The target is a tetratricopeptide repeat-containing protein from Polaromonas sp. YR568, or possibly one domain of it. Its binding site combines a helix near the N-terminus, bearing both nonpolar and charged side chains, with neighbouring helical, loop and strand segments.

Target sequence: MAPGDFYMLGSLQAEMKKIEPAIHSLEHEIQLSLTLSESYYLCSSAIILASLLIEAGDIPEAKKILKLVDPGEGGFIPHVGYKTKVELLARVEEKLKK

The binder is a nanobody (VHH), starting from this sequence: QVQLQESGGGLVQAGGSLRLSCAASGRISSRGIMGWFRKAPGKEREFVAAILLRRDSIYYADSVKGRFAFSRDNAKNTVYLQMNSLKPEDTAVYYCVAIDFPPRGKGHPGEKYYWGQGTQVTVSS

Backbone model:
């Protein structure tokens, strides 16, 4: 398996609205990225994964994943468009509403 | 930079068939996707079928599985969508898409989508 393969698959699965498969693929890419110390697919995968987790209501896991994203970074999210870490964190607060 | 040219759309009766073609110019890396999306009035854009180029893996939306067949001709840099057993609900503008996943640089947005102009498919009852 090569860097980026699970990111591409996860992105396609998100385009297909196959949410659970997309989550699994993106988690695999993140683990591979951490093992290889490769940050490009890490950020891209984490942004999509965090967005999927936020919309699924798994806020604790979304916040954990967003810690992997450097300040000022962002990425393209299927069906959503480009979002930064700051924008996704704002969405987290929206979902928490207290 | 990639340019996509669709062809093959038209008007067909329910139960009929059409074959869409999409010729790509320019480079799509082996870490890319080529595929088809469709947009009907009042609906959001819907995934139809795609190939993950590196793995040569083809994926279909559930609504078209068994009726549509995706293929490619690498020599012509062209992908096809054979649409059989067409239904009125398949009526839409069909877009060829190429998705490129370039290596990351700081500030780089990641994947890049290239869209064709679209070709109208109309299925009459």
């Amino acid at each position: 398996m090569a860097p980026g393969d699970f990111y591409m698959l996860g992105s396609l699965q998100a385009e297909m609205k196959k949410i659970e498969p997309a989550i699994h693929s993106l988690e695999h890419e993140i683990q591979l990225s951490l093992t290889l110390s490769e940050s490009y697919y890490l950020c891209s995968s984490a942004i999509i994964l965090a967005s999927l987790l936020i919309e699924a209501g798994d806020i604790p896991e979304a916040k954990k994943i967003l810690k992997l994203v450097d300040p000022g970074e962002g990425g393209f999210i299927p069906h959503v468009g480009y979002k930064t870490k700051v924008e996704l964190l704002a969405r987290v607060e929206e979902k928490l509403k207290k | 930079q990639v340019q996509l040219q669709e062809s093959g759309g038209g008007l067909v009766q329910a139960g009929g068939s059409l074959r869409l073609s999409c010729a790509a110019s320019g480079r799509i890396s082996s870490r890319g996707i080529m595929g088809w999306f469709r947009k009907a009035p009042g609906k959001e854009r819907e995934f139809v079928a795609a190939i993950l180029l590196r793995r040569d893996s083809i994926y279909y939306a559930d609504s078209v599985k068994g009726r549509f067949a995706f293929s490619r001709d690498n020599a012509k840099n062209t992908v096809y969508l054979q649409m059989n057993s067409l239904k009125p609900e398949d009526t839409a503008v069909y877009y060829c898409v190429a998705i490129d996943f370039p290596p990351r640089g700081k500030g780089h947005p990641g994947e890049k989508y290239y869209w064709g102009q679209g070709t109208q498919v109309t299925v009459s009852s």

Residues are numbered sequentially along each chain, not by an antibody scheme. All structures and outcomes are computed rather than measured, with each effect judged by comparing predicted interfaces. Each mutant is made from the running best, initially the starting nanobody, and its substitutions carry forward only if it comes out ahead.

## Mutant 1: Leu52Phe

Leu52Phe, in CDR2, scores below the starting design. Leucine rests against target Met8, while phenylalanine reaches Asp5 as well. The larger, rigid ring may fit poorly beside this charged residue, so an added contact need not be a gain.

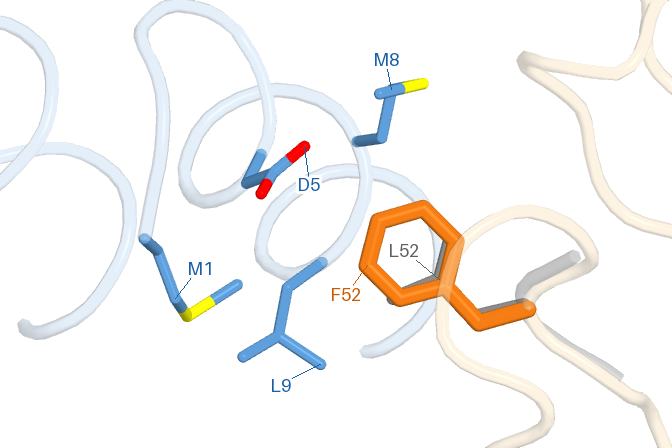
Leu52Phe near target Asp5, Met8 and Leu9, with the old side chain gray, the new one orange and target residues blue. Throughout, dashed lines are the polar contacts of just the one model drawn; only those that persist from model to model count as bonds in the text.

## Mutant 2: Tyr113Phe

Tyr113Phe, in CDR3, is predicted to bind far more weakly. Tyrosine hydrogen-bonds to target Glu15 and lies against both Glu15 and Phe76. With phenylalanine, the nanobody cannot be placed reliably. Only the hydroxyl is removed, which suggests that its hydrogen bond anchors the interface.

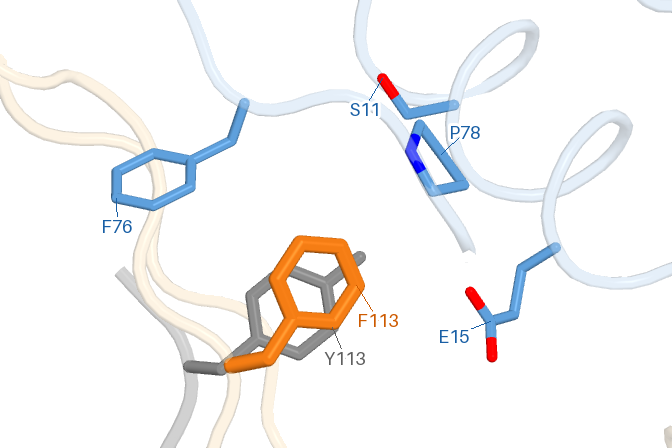
Tyr113Phe beside target Ser11, Glu15, Phe76 and Pro78.

## Mutant 3: Gly32Val and His108Arg

Together, Gly32Val in CDR1 and His108Arg in CDR3 score level with the running best. Position 32 only grazes target Met8 with either residue, and Arg108 loses histidine's faint contact with target Tyr40. Other contacts shift, with binder Arg104 leaving target Tyr40 to hydrogen-bond with Ser44, but bring no net benefit.

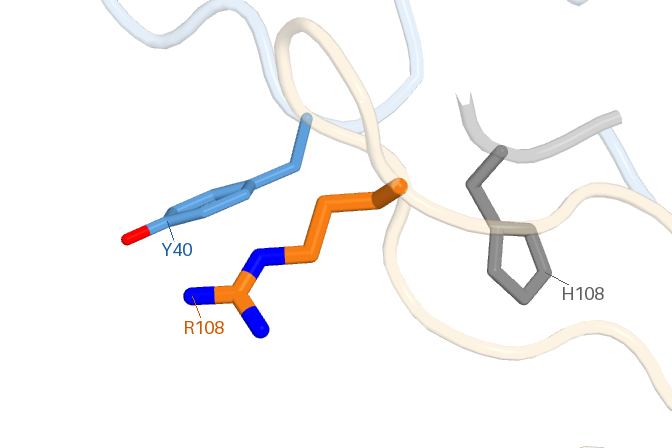
His108Arg near target Tyr40.

## Mutant 4: Pro109Val and Lys112Ile

The CDR3 pair Pro109Val and Lys112Ile comes out ahead in the prediction and becomes the running best. Proline lies against target Tyr82, whereas valine forms a backbone hydrogen bond with Phe76 in a target strand. Position 112 has no consistent contact before or after. Binder Arg104 and Glu111 also gain backbone hydrogen bonds, to target Tyr40 and Tyr7 respectively.

Unlike proline, valine has a backbone NH, which may help the loop pair with the strand. Because the substitutions arrive together, however, neither can take sole credit.

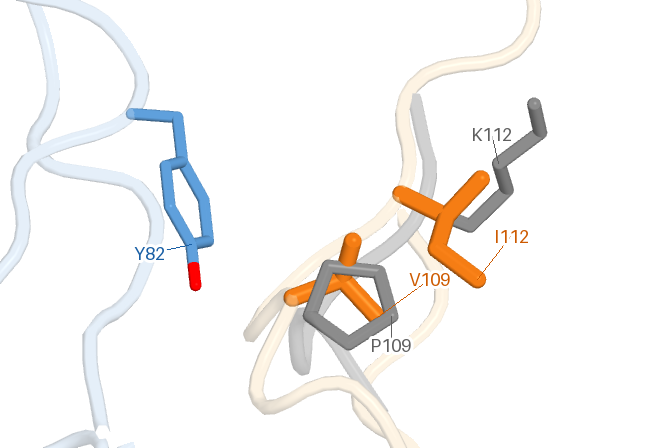
Pro109Val and Lys112Ile, shown with target Tyr82.

## Mutant 5: Glu111Arg

Reversing a CDR3 charge with Glu111Arg leaves predicted binding about the same. Arginine retains the side-chain hydrogen bonds to target Tyr7 and Ser11, adds a salt bridge to Glu15 and touches Pro78 as well as Phe76. The backbone hydrogen bonds to target Tyr7 and Tyr40 disappear, perhaps cancelling those gains.

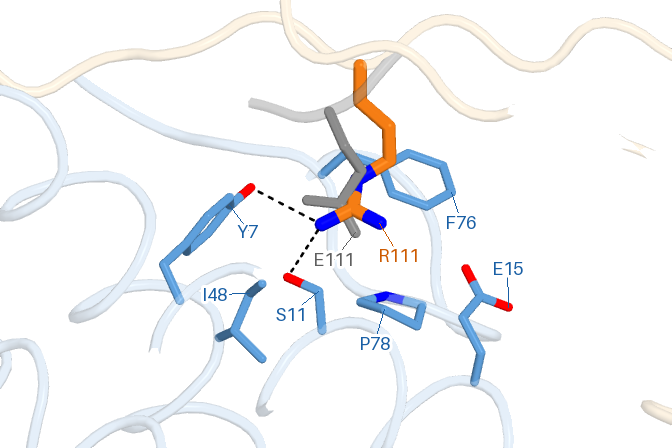
Glu111Arg among target Tyr7, Ser11, Glu15, Phe76 and Pro78.

## Mutant 6: Phe101Tyr

Phe101Tyr, in CDR3, falls behind in the prediction. Both rings sit against target Tyr7, Met8 and Ser11, but binder Arg104 loses its packing against target Tyr40. The added hydroxyl finds no hydrogen-bond partner on the target and may be costly to bury.

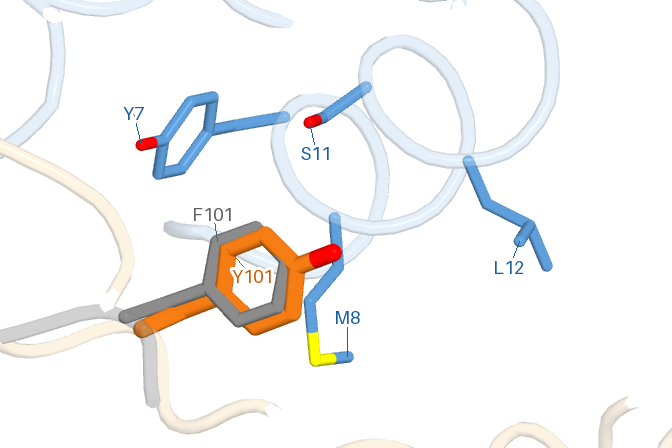
Phe101Tyr against target Tyr7, Met8, Ser11 and Leu12.

## Mutant 7: Leu52Ile and Glu111Arg

Combining Leu52Ile with Glu111Arg makes no clear difference to the prediction. Leucine, in this background, touches target Leu9 and Leu12, and isoleucine adds Met8. Arg111 again gains a salt bridge to target Glu15 while the same backbone bonds are lost. Since Glu111Arg alone is also neutral, isoleucine appears tolerated on this nonpolar patch.

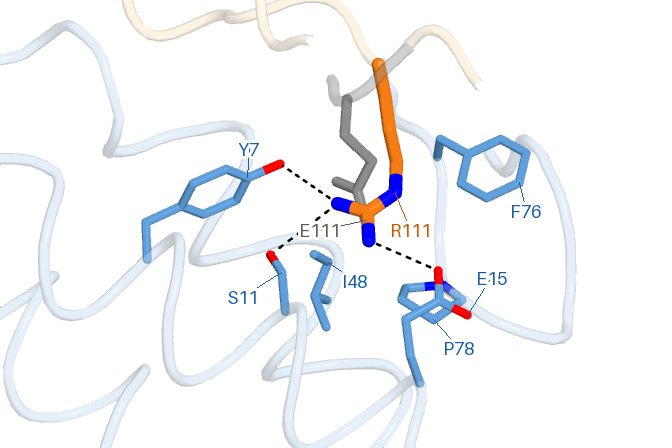
Glu111Arg in the double mutant, near target Tyr7, Ser11, Glu15 and Phe76.

## Mutant 8: Tyr113Trp

Tyr113Trp scores far below the running best. Tyrosine bonds to target Glu15 and touches Phe76, but the tryptophan mutant yields no trustworthy arrangement of the complex. Its bulkier ring probably cannot put a hydrogen-bond donor where the hydroxyl sits.

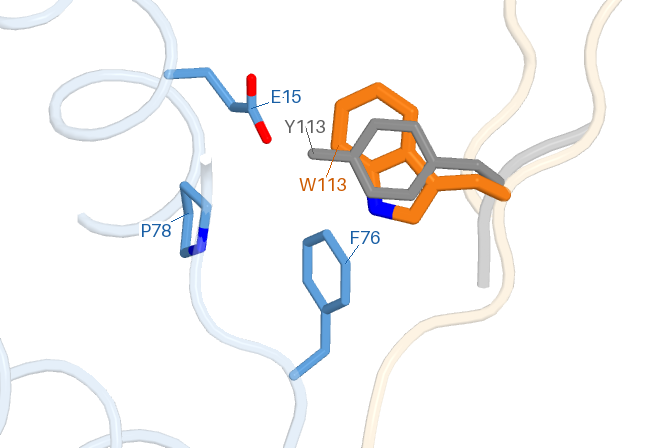
Tyr113Trp beside target Glu15, Phe76 and Pro78.

## Mutant 9: Glu111Gln

With Glu111Gln, the nanobody is predicted to bind more tightly, and the substitution is kept. Glutamine preserves the backbone and side-chain bonds to target Tyr7 and the contact with Phe76, although the bond to Ser11 goes. Binder Tyr113 regains its packing against target Glu15. A neutral amide of glutamate's size may suit this partly aromatic spot better than either charged residue.

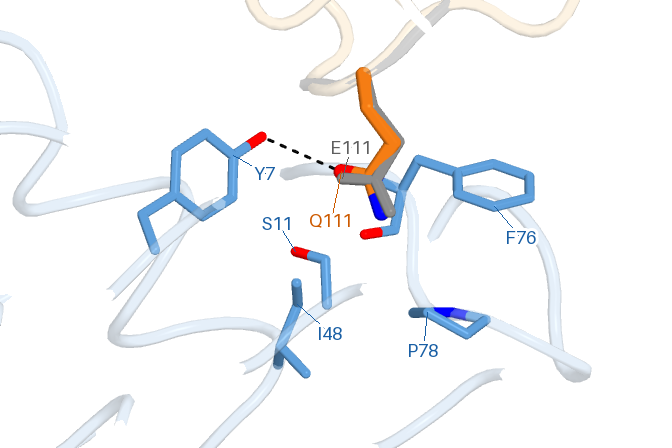
Glu111Gln among target Tyr7, Ser11, Ile48, Phe76 and Pro78.

## Mutant 10: Arg31Ile

Arg31Ile, in CDR1, scores above the running best and carries forward. Arginine hydrogen-bonds to the backbone of target Pro3, pairs with Asp5 and touches Met8; isoleucine makes no lasting contact. Binder Arg54 takes over the bond to Pro3, and binder Ala50 replaces Leu52 against target Leu12. The benefit may therefore be indirect, arising from how CDR2 settles.

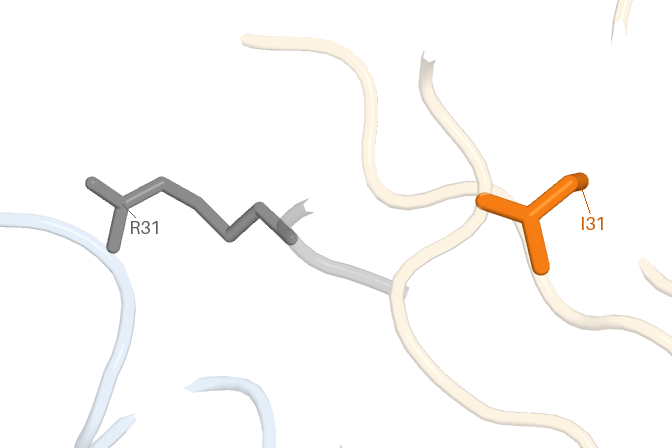
Arg31Ile, with the old binder overlaid on the new pose and no target residue near enough to draw.

## Mutant 11: Tyr59His

Tyr59His, in CDR2, roughly ties with the running best. Tyrosine covers target Leu9, Leu12 and Met16, while the smaller histidine misses Leu9. The salt bridges from binder Glu44 and Asp62 to target Lys17 and Lys18 also go, and binder Leu52 returns to target Leu12. The contacts do not fully explain why the losses cost so little.

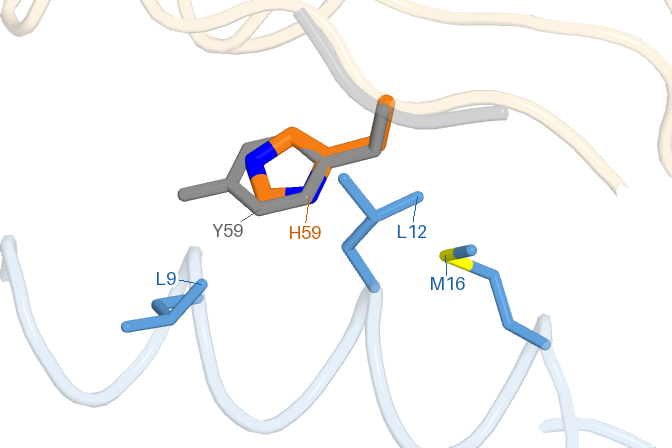
Tyr59His over target Leu9, Leu12 and Met16.

## Mutant 12: Tyr113His

Tyr113His comes out behind in the prediction. Histidine still touches target Phe76 but loses Glu15, probably because it is too short to reach. Binder Val109 and Gln111 also lose their backbone hydrogen bonds, suggesting that tyrosine helps hold this stretch of CDR3 in place.

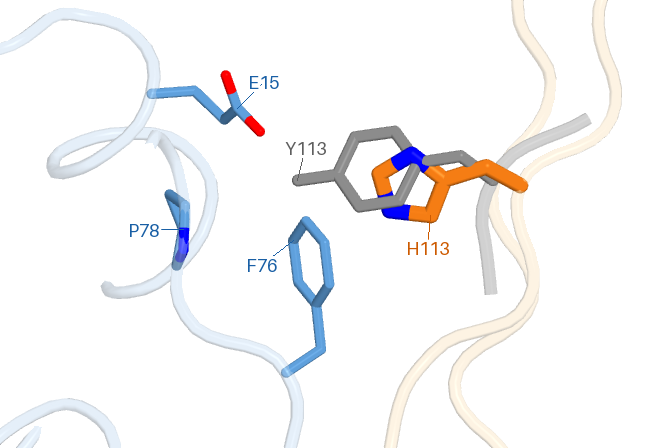
Tyr113His beside target Glu15, Phe76 and Pro78.

## Mutant 13: Tyr59Leu

Weaker binding is predicted for Tyr59Leu. Like histidine, leucine keeps target Leu12 and Met16 and gives up Leu9, so that loss alone cannot explain the result. A flat ring with a polar group may suit this position better than a branched hydrocarbon.

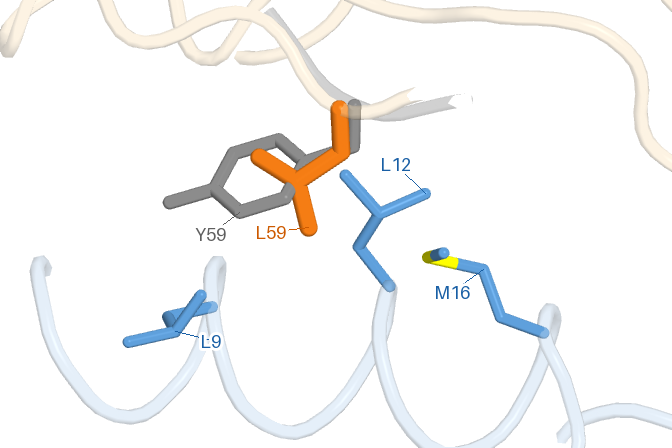
Tyr59Leu over target Leu9, Leu12 and Met16.

## Mutant 14: Arg55His

Arg55His, in CDR2, scores on a par with the running best. The salt bridge to target Asp5 becomes a hydrogen bond, and histidine also touches Met1, while binder Arg54 loses its bond to target Pro3. A polar partner for Asp5 seems sufficient here.

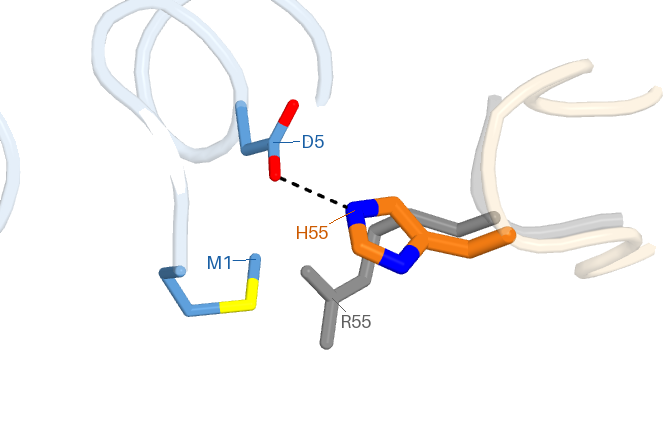
Arg55His near target Met1 and Asp5.

## Mutant 15: His108Gly

The prediction is essentially unchanged by His108Gly, in CDR3. Histidine only brushes target Cys43, Glu73, Gly74 and Tyr82, and glycine stays near all but Cys43. Although binder Arg104 loses a salt bridge to target Asp70, the side chain at 108 appears to contribute little.

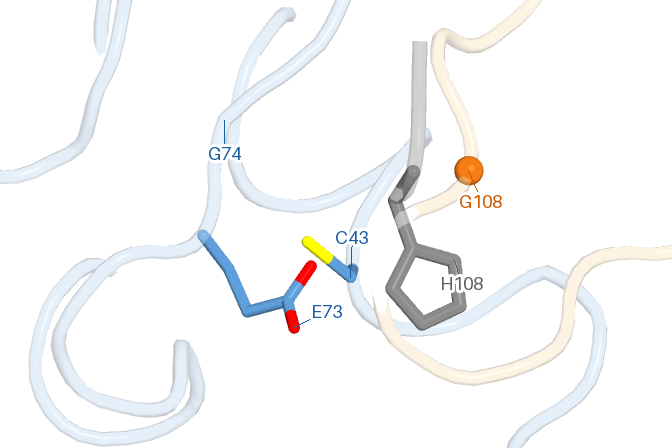
His108Gly near target Cys43, Glu73 and Gly74.

## Mutant 16: Phe101Tyr in a new background

Made on the current running best, Phe101Tyr is predicted to bind far more weakly. The ring keeps target Met8 but shifts from Tyr7 and Ser11 to Gly4 and Tyr41. Binder Pro103 leaves target Tyr40 and Tyr41, and binder Arg104 loses its backbone bond to Tyr40. The hydroxyl again seems poorly accommodated, this time with wider disruption of the loop.

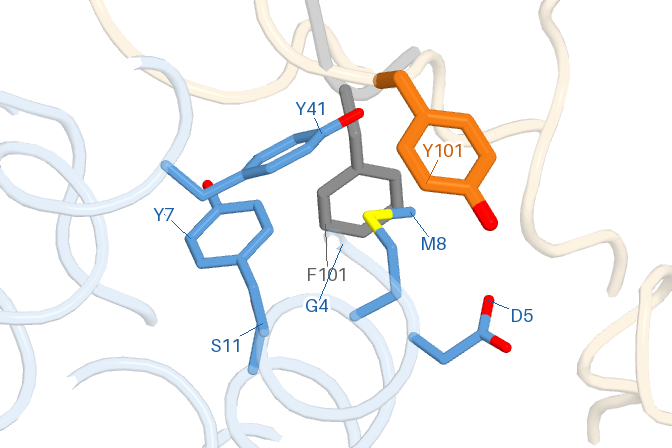
Phe101Tyr among target Gly4, Tyr7, Met8, Ser11 and Tyr41.

## What the predictions favor

The overall best is mutant 10, which carries Arg31Ile, Pro109Val, Glu111Gln and Lys112Ile. It scores far above the start, and its interface is predicted with confidence.

Final sequence: QVQLQESGGGLVQAGGSLRLSCAASGRISSIGIMGWFRKAPGKEREFVAAILLRRDSIYYADSVKGRFAFSRDNAKNTVYLQMNSLKPEDTAVYYCVAIDFPPRGKGHVGQIYYWGQGTQVTVSS

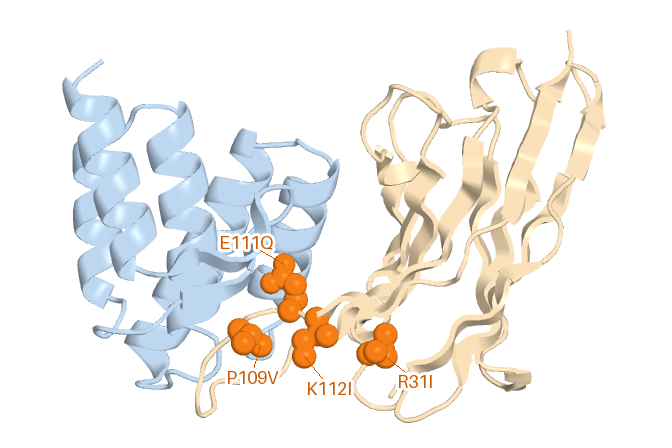
The final complex, with the target pale blue, the binder pale orange and the side chains that differ from the start as orange spheres.

The predictions favor a binder that covers the target helix at Met8, Leu9, Leu12 and Met16 with largely nonpolar side chains, including Ile33, Phe47, leucine or isoleucine at 52, and tyrosine or histidine at 59. Binder Arg54 and a polar partner at 55 meet target Asp5, while position 31 does better with isoleucine than arginine despite losing its contacts.

The clearest preferences lie in CDR3: phenylalanine at 101 against the helix, and tyrosine at 113 to reach target Glu15. Neutral glutamine is favored at 111, as is the pairing of Val109 and Ile112, which comes with a backbone bond to target Phe76. The substitutions tried at the peripheral positions 32 and 108 offer no predicted gain. Those to avoid are phenylalanine at 52, leucine at 59, tyrosine at 101 and any replacement of Tyr113, even by another aromatic residue.